# Side-chain variants of an antibody Fv against a bacterial SCP2 domain-containing protein

## The starting interface

The starting design was an antibody Fv modelled against a bacterial SCP2 domain-containing protein, with its VH loops lying across a target helix and the nearby loops and strand. All structures and binding effects described here were predicted by computation, and none was measured.

Target sequence: MDVKKIFEIMPSRYNGGAASKPTVYYFSVGDNKYTVKLGETCEVENGKTVDNANVILKTTDKIFLNMVLHGKLPGPIDIARGKIKTNDPGALQKLREWFDFSQ

Starting design: VH: QVQLVQSGAEVKKPGASVKVSCKAFGYTFTNYLIHWVRQAPGQGLEWVGWINGFSGRTKYAQKFQGRVTMTRDTSISTAYMELSRLRSDDTAVYYCARGKTARYTLVLGVWGQGTMVTVSS VL: DIQMTQSPSSVSASVGDRVTIACRASQDISNKLNWYQQRPGKAPQLLIYAANNLESGVPSRFSGSGSGTDFTLTINSLQPEDFATYYCQQYYDKPLTFGGGTKLEIK

This is the structural model for those sequences.
């Protein structure tokens, strides 16, 4: 399962209602860019469709896939090397809690 | 070929329950929502709700809350809609429908053939 | 709930005619509007999604336009198979709601 497939199936893998208020993520994962709007449901749009996303997450394909498929959070070294950037480090744990990409 | 095949027509008395099935073919069932939409004879379309194929989570139109139950069996790629305490105005064709893609969950791109439910005394 | 009002409720037209069907939402729904065709005795079929995107396999004589509250479906050069009922549907909010339908009949 690659990054594009993850964002394709993301709406079905969202734990509905997990976000207590509407929350907009901007993901930049390698060459792939997505805007994801979370609330009661999950909506996924190609590219950057808002200027004011609540959470911005920029990372590599490898780090992203390790997080969502294997539950492997990036360590301080990956952050220090610039392999993952975010305005909300707690968003990584929320990503794991709000989505289930098993199977 | 992507396809939804529904169970056959039902005739029920007021107060009874009906359970309609919708079997999915040609795609990964757990990647999609399944919607249920009904159409009374000579009338328009009315959304009943959806079920998430993966999680089994549901959303129902308020009108049906408390009378409708949607379930699914992932081992046989089948969604179900059960409507209880039937009234004559529940007489309709009941359709299941899938999103156009896994992302276009609320754009009904694939439809079952419909199941006629007739409620008469 | 978001109310969807279609007009006209029916239209009589000839093969080769151009027909325009209107759909109005009770509030701004952005571009979150789909169009469906339903032939007699058949399930609905998706024609247009997100206001103006043609579904794969749908003839180019169909087009959609509009945003916000006012939307149109246009059928250019009607064919015999286009005589059906047409529904708009919003997906901006739940419950999903449909217009009352427009029946297109042969003149």
């Amino acid at each position: 399962m690659d990054v594009k497939k993850i964002f394709e199936i993301m709406p079905s893998r969202y734990n509905g209602g997990a976000a207590s208020k509407p929350t907009v993520y901007y993901f930049s994962v390698g060459d792939n860019k997505y805007t994801v709007k979370l609330g009661e449901t999950c909506e996924v749009e190609n590219g950057k469709t808002v200027d004011n996303a609540n959470v911005i997450l920029k990372t590599t394909d490898k780090i992203f896939l390790n997080m969502v498929l294997h539950g492997k959070l990036p360590g301080p070294i990956d952050i220090a090397r610039g392999k993952i950037k975010t305005n909300d480090p707690g968003a990584l744990q929320k990503l794991r809690e709000w989505f289930d990409f098993s199977q | 070929q992507v396809q939804l095949v529904q169970s056959g027509a039902e005739v029920k008395k007021p107060g009874a329950s009906v359970k309609v099935s919708c079997k999915a073919f040609g795609y990964t069932f757990t990647n999609y929502l399944i919607h249920w939409v009904r159409q009374a004879p000579g009338q328009g379309l009315e959304w009943v709700g959806w079920i998430n194929g993966f999680s089994g989570r549901t959303k129902y139109a308020q009108k049906f809350q408390g009378r409708v139950t949607m379930t699914r069996d992932t081992s046989i790629s089948t969604a179900y809609m059960e409507l209880s305490r039937l009234r004559s105005d529940d007489t309709a064709v009941y359709y299941c429908a899938r999103g156009k893609t896994a992302r276009y969950t609320l754009v009904l791109g694939v439809w079952g053939q419909g199941t006629m439910v007739t409620v008469s005394s | 709930d978001i109310q969807m009002t279609q007009s006209p409720s029916s239209v009589s037209a000839s093969v080769g005619d151009r027909v325009t069907i209107a759909c109005r939402a009770s509030q701004d729904i952005s571009n979150k509007l789909n169009w469906y065709q339903q032939r007699p005795g058949k399930a609905p079929q998706l024609l247009i999604y997100a206001a103006n995107n043609l579904e794969s396999g749908v003839p180019s004589r169909f087009s959609g336009s509009g945003s916000g509250t006012d939307f149109t479906l246009t059928i250019n050069s009607l064919q015999p198979e286009d005589f059906a009922t047409y529904y708009c549907q919003q997906y901006y909010d739940k419950p999903l709601t449909f217009g009352g339908g427009t029946k297109l009949e042969i003149k």

Residues were numbered sequentially along each chain, not by an antibody scheme, and binder residues are marked VH or VL.

In CDR-H1, VH Asn31 lay against target Ile9 and hydrogen-bonded through its backbone to Ser12. In CDR-H2, VH Asn52 also engaged target Ser12, VH Phe54 rested on target Arg13 and Asp100, and VH Arg57 and Lys59 reached target Gly16 and Glu40, respectively. In CDR-H3, VH Ala102, Arg103 and Thr105 covered the target helix between Phe7 and Pro11, with the arginine extending to the strand. VL Lys32 formed a salt bridge with target Glu43.

## CDR-H3 on the target helix

The first variant carried VH p.Ala102Ile, replacing a methyl group that sat against target Glu8 and Ile9. After this swap, predicted affinity was far lower than for the reference, meaning the best design so far, here the starting one. No reliable pose was obtained. A bulky, β-branched side chain probably could not fit so close to the helix, and the swap was dropped.

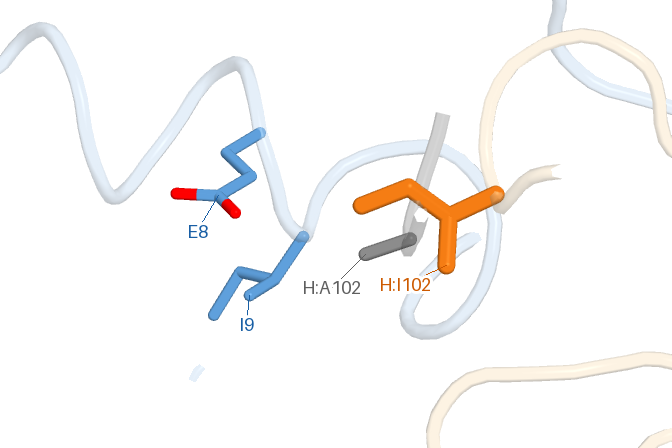
VH p.Ala102Ile beside target Glu8 and Ile9, with the old side chain in gray, the new one in orange and target residues in blue. In every panel, a dashed line is a polar contact in that particular model; a bond that most other predictions lack is treated as absent in the text.

VH p.Thr105Lys changed the residue resting on target Pro11. In predicted binding, the comparison went to the reference by a wide margin. The variant could not be placed with confidence, but a long, charged lysine was plausibly a poor substitute for a compact threonine against the nonpolar proline ring.

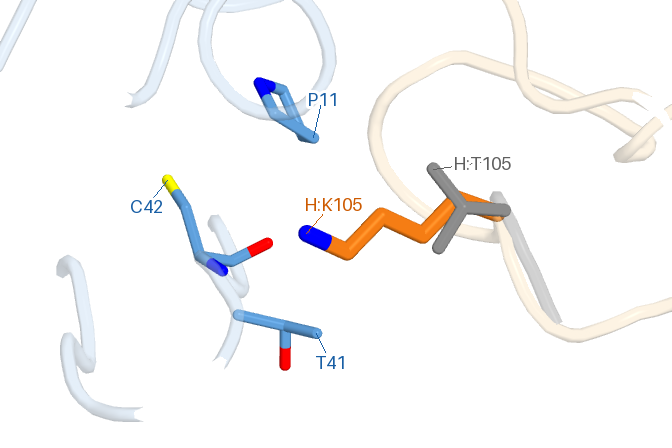
VH p.Thr105Lys, laid onto the reference pose, with target Pro11, Thr41 and Cys42.

VH p.Arg103Glu reversed the charge of a residue that lay against target Phe7, Glu8 and Val44, formed a salt bridge with Glu8 and hydrogen-bonded to Asn46. Under this swap, the interface was expected to become much weaker, and the reference was kept. The new contacts could not be assigned. Glutamate would have brought a negative charge next to target Glu8 and offered less nonpolar surface to Val44, either of which could have been costly.

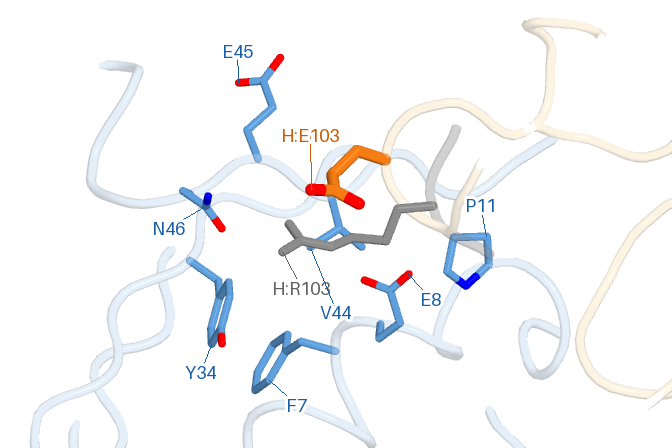
VH p.Arg103Glu, superimposed on the reference pose, among target residues including Phe7, Glu8, Val44 and Asn46.

## CDR-H2 and CDR-H3

VH p.Phe54Asn put a small amide in place of the ring that leaned on target Arg13 and Asp100. The model suggested that this left affinity far lower than before, so phenylalanine stayed. No dependable binding geometry emerged. An aromatic ring offers a broad face to an arginine side chain, and asparagine probably could not supply comparable packing.

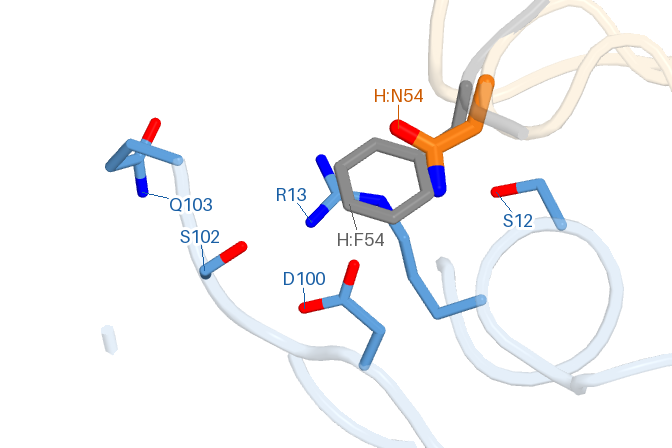
VH p.Phe54Asn near target Ser12, Arg13, Asp100, Ser102 and Gln103.

The next variant combined VH p.Lys59Arg with VH p.Arg103Leu. The lysine had formed a salt bridge with target Glu40, while the original arginine had spanned the helix and strand from target Glu8 to Asn46. With this pair, the Fv was predicted to bind much more loosely, and neither swap was kept. The pose was uncertain, and this variant alone could not show which change was responsible.

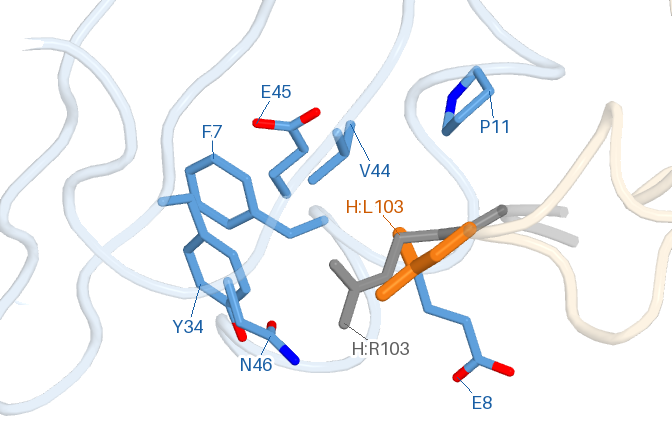
VH p.Arg103Leu in the double variant, with target residues including Phe7, Glu8, Val44 and Asn46.

VH p.Arg103Leu was then made alone, again replacing the side chain that touched target Phe7, Glu8, Val44 and Asn46. After the single swap, computed affinity was also far below that of the reference, with no trustworthy pose. Leucine was therefore enough to cause a large loss, and the effect of VH p.Lys59Arg remained unknown. Being shorter and branched, leucine may have lacked the reach and flexibility to lie between helix and strand.

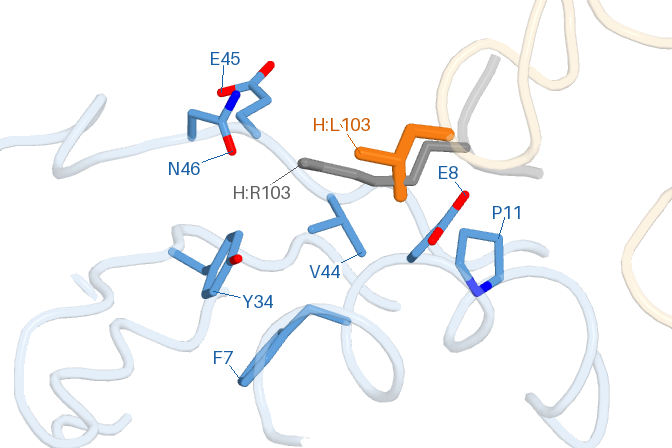
VH p.Arg103Leu alone, with target residues including Phe7, Glu8, Val44 and Asn46.

VH p.Ser55Asn altered a CDR-H2 residue that had no persistent contact with the target. Set against the reference, the variant had the advantage in predicted binding, and it became the new reference. The asparagine only grazed target Ser12 and Tyr14, while VH Arg103 gained a main-chain hydrogen bond with the backbone of target Glu8. The longer polar side chain may have helped the Fv settle on the helix, although such light contact did not fully explain the gain.

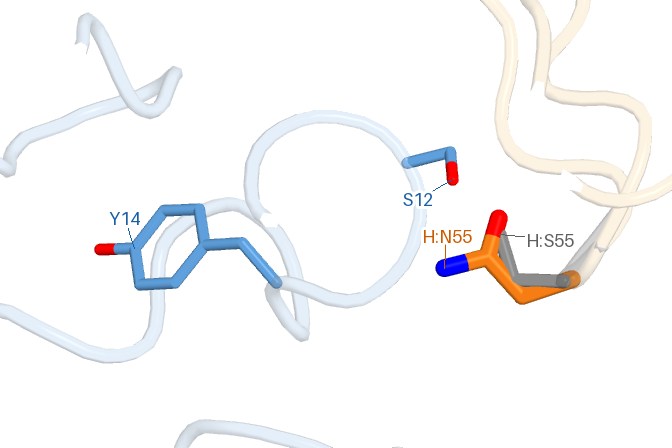
VH p.Ser55Asn beside target Ser12 and Tyr14.

On that background, VH p.Arg57Leu replaced an arginine that lay on target Gly16 and hydrogen-bonded to its backbone. Under this swap, the modelled interface became neither appreciably stronger nor weaker, and the reference stood. Leucine kept the contact with Gly16 but lost the hydrogen bond, which suggested that neither that bond nor the positive charge contributed much in this setting.

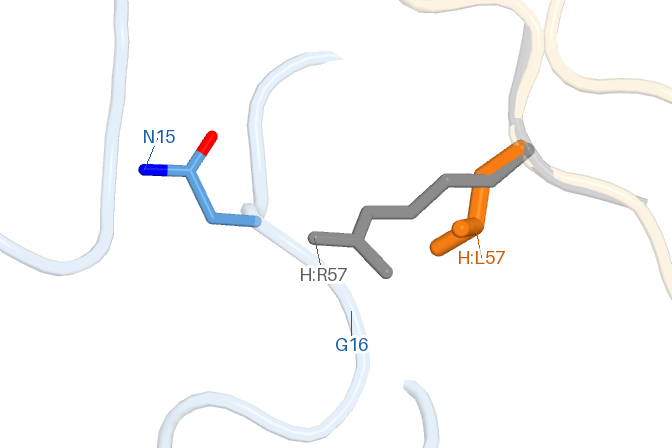
VH p.Arg57Leu next to target Asn15 and Gly16.

VH p.Val107Ile enlarged a CDR-H3 residue that did not consistently touch the target. The model placed affinity higher than before, and the swap was carried into the reference. Isoleucine likewise made no lasting target contact, but VH Leu33 now packed against target Ser12. The effect was presumably indirect, perhaps through altered packing among the binder's own loops.

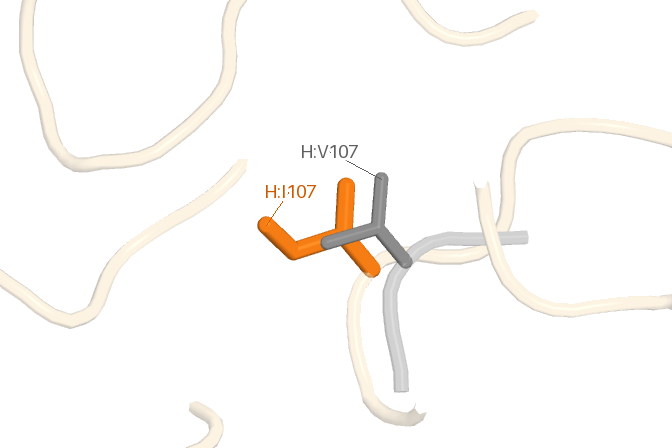
VH p.Val107Ile, with no target residue near enough to be drawn.

## CDR-H1 and CDR-H3 along the helix

VH p.Asn31Leu and VH p.Arg103Leu were introduced together. In the reference, the asparagine touched target Ile9 and hydrogen-bonded to Arg13 and, through its own backbone, to Ser12. The arginine held target Glu8 by packing, hydrogen bonds and a salt bridge, and also contacted Val44 and Asn46. As for binding, this variant was predicted to hold the target far more loosely, and it was set aside. Its placement was unresolved. The earlier loss with VH Leu103 could account for the result, so VH Leu31 could not be judged separately.

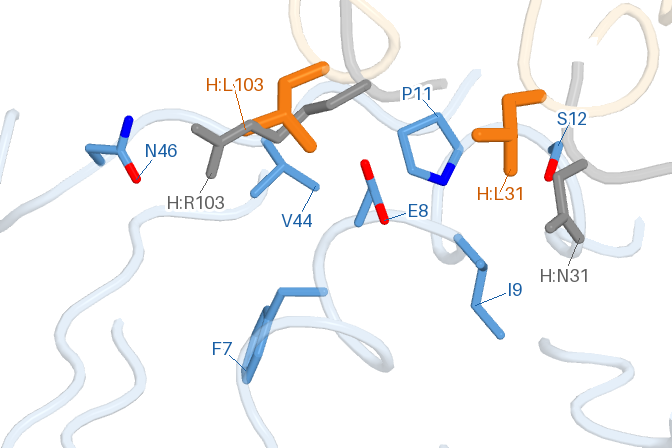
VH p.Asn31Leu and VH p.Arg103Leu, with target residues including Glu8, Ile9, Ser12 and Val44.

VH p.Ala102Val added bulk to the alanine that sat against target Glu8 and Ile9 and whose backbone now hydrogen-bonded to Glu8. After the swap, expected affinity was much lower, and alanine was retained. As with isoleucine, no convincing pose was found. Both results pointed to a tight space against the helix, although they did not distinguish size from β-branching as the cause.

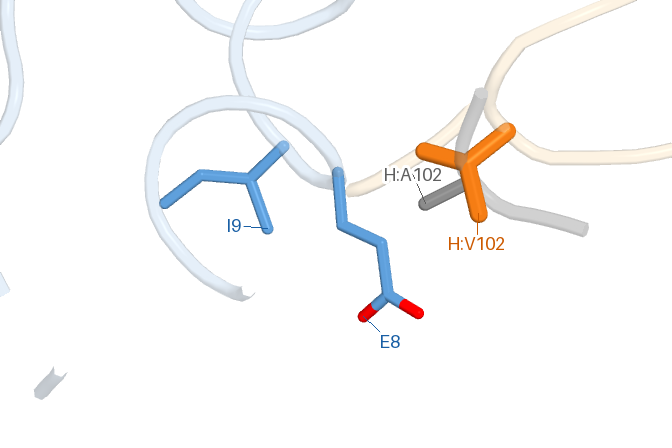
VH p.Ala102Val beside target Glu8 and Ile9.

VH p.Tyr32Gly removed the aromatic side chain of a residue that only brushed target Ser12. Between variant and reference, predicted binding strongly favored the reference. Glycine still brushed Ser12, but neighboring contacts disappeared: VH Asn31 lost its backbone hydrogen bond to that serine, VH Leu33 no longer packed on it, and VH Ala102 lost its backbone bond to target Glu8. The tyrosine probably braced the loops, a role that a flexible glycine would fill poorly.

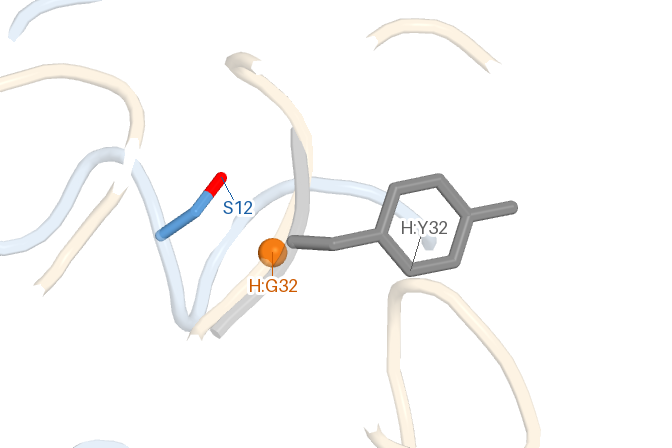
VH p.Tyr32Gly near target Ser12.

VH p.Asn31Asp was next paired with VH p.Arg103Met. The asparagine had contacted target Ile9, Ser12 and Arg13, and the arginine target Glu8, Val44 and Asn46. Under these swaps, the interface was predicted to become stronger, and both entered the reference.

VH Asp31 formed salt bridges with target Lys5 and Arg13 while keeping the Ile9 and Ser12 contacts. VH Met103 preserved the packing on target Glu8 and Val44 and the bond between main chains at Glu8, but lacked the salt bridge and the bond to Asn46. VH Arg57 also shifted from target Gly16 to Asn15 and the backbone of Glu40. Aspartate suited the basic patch, and unbranched methionine could plausibly follow the path of arginine where leucine could not, but this variant did not separate their contributions.

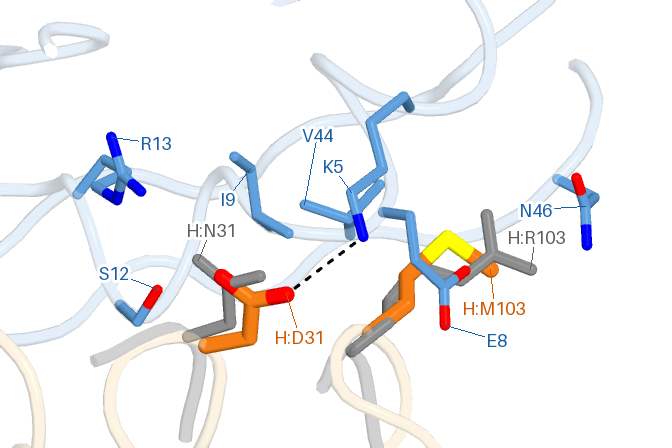
VH p.Asn31Asp and VH p.Arg103Met, with target residues including Lys5, Glu8, Arg13 and Val44.

VH p.Asp31Asn then restored the original residue, removing the charge that paired with target Lys5 and Arg13 while leaving VH Met103 in place. The model suggested that affinity stayed about where it was, so the reference kept aspartate. Asparagine maintained the contacts with target Ile9 and Ser12 and made a hydrogen bond to Arg13 instead of the salt bridges. Those bridges thus appeared to add little, perhaps because desolvating the charges offset their attraction, and the preceding gain was more likely due to methionine.

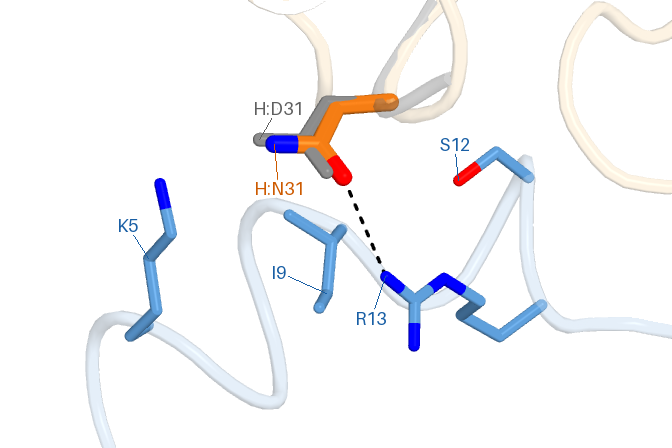
VH p.Asp31Asn with target Lys5, Ile9, Ser12 and Arg13.

## CDR-H2 beside the target loop

VH p.Asn55Tyr replaced an amide that, in the current reference, hydrogen-bonded to the backbone of target Tyr14. With this swap, the Fv was expected to bind more loosely, and asparagine was kept. Tyrosine bonded to the backbone of target Arg13 and lay across Arg13, Tyr14 and Asn15. However, VH Thr30 and Phe54 lost contacts with target Ser12, and VH Arg57 lost its bond to the backbone of target Asn15. The large ring seemed to make its own contacts at the expense of its neighbors.

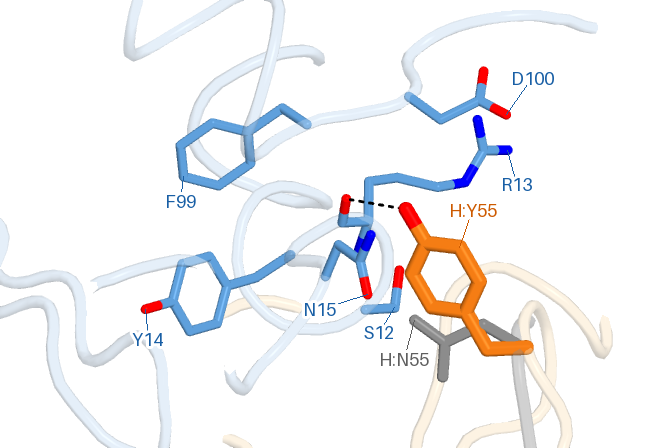
VH p.Asn55Tyr among target residues including Ser12, Arg13, Tyr14 and Asn15.

## The interface as a whole

The best design overall carried VH p.Asn31Asp, p.Ser55Asn, p.Arg103Met and p.Val107Ile. It was predicted to bind far better than the starting design, and its interface was modelled with confidence.

Final design: VH: QVQLVQSGAEVKKPGASVKVSCKAFGYTFTDYLIHWVRQAPGQGLEWVGWINGFNGRTKYAQKFQGRVTMTRDTSISTAYMELSRLRSDDTAVYYCARGKTAMYTLILGVWGQGTMVTVSS VL: DIQMTQSPSSVSASVGDRVTIACRASQDISNKLNWYQQRPGKAPQLLIYAANNLESGVPSRFSGSGSGTDFTLTINSLQPEDFATYYCQQYYDKPLTFGGGTKLEIK

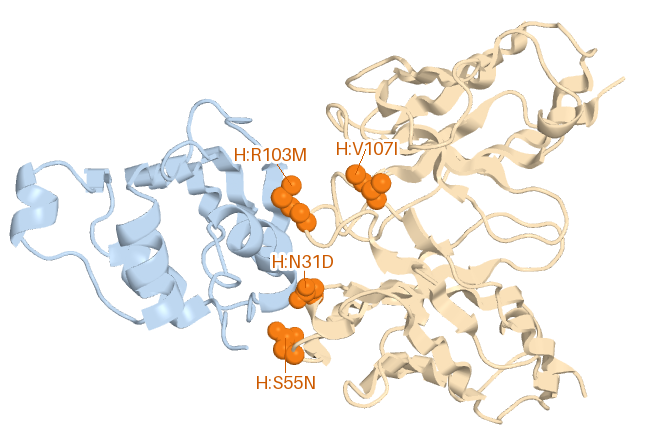
The whole final complex, with the target in pale blue, the binder in pale orange and side chains that differ from the start as orange spheres.

The modelled interface centered on the target helix from Glu8 to Arg13, where VH Thr30, Asp31, Leu33, Asn52 and Phe54 converged on target Ser12. Along the adjacent loop and strand, VH Lys59 paired with target Glu40, VH Trp50 touched target Thr41 and VH Tyr104 bonded to target Asn46. VL Lys94 reached target Thr41 and Glu43, and VL Lys32 paired with target Glu45.

The predictions favored close fit to the helix over additional salt bridges. In VH, this meant a small alanine at 102, a flexible, unbranched methionine at 103, a compact threonine at 105, an aromatic ring at 54 and a modest polar amide at 55. Behind the contact surface, they favored VH Tyr32 and Ile107. There was more latitude at VH 31, where aspartate and asparagine were comparable, and at VH 57, where leucine matched arginine on the background tested. The VH choices to avoid, according to the predictions, were β-branched bulk at 102, glutamate or leucine at 103, lysine at 105, tyrosine at 55 and loss of the ring at 32 or 54.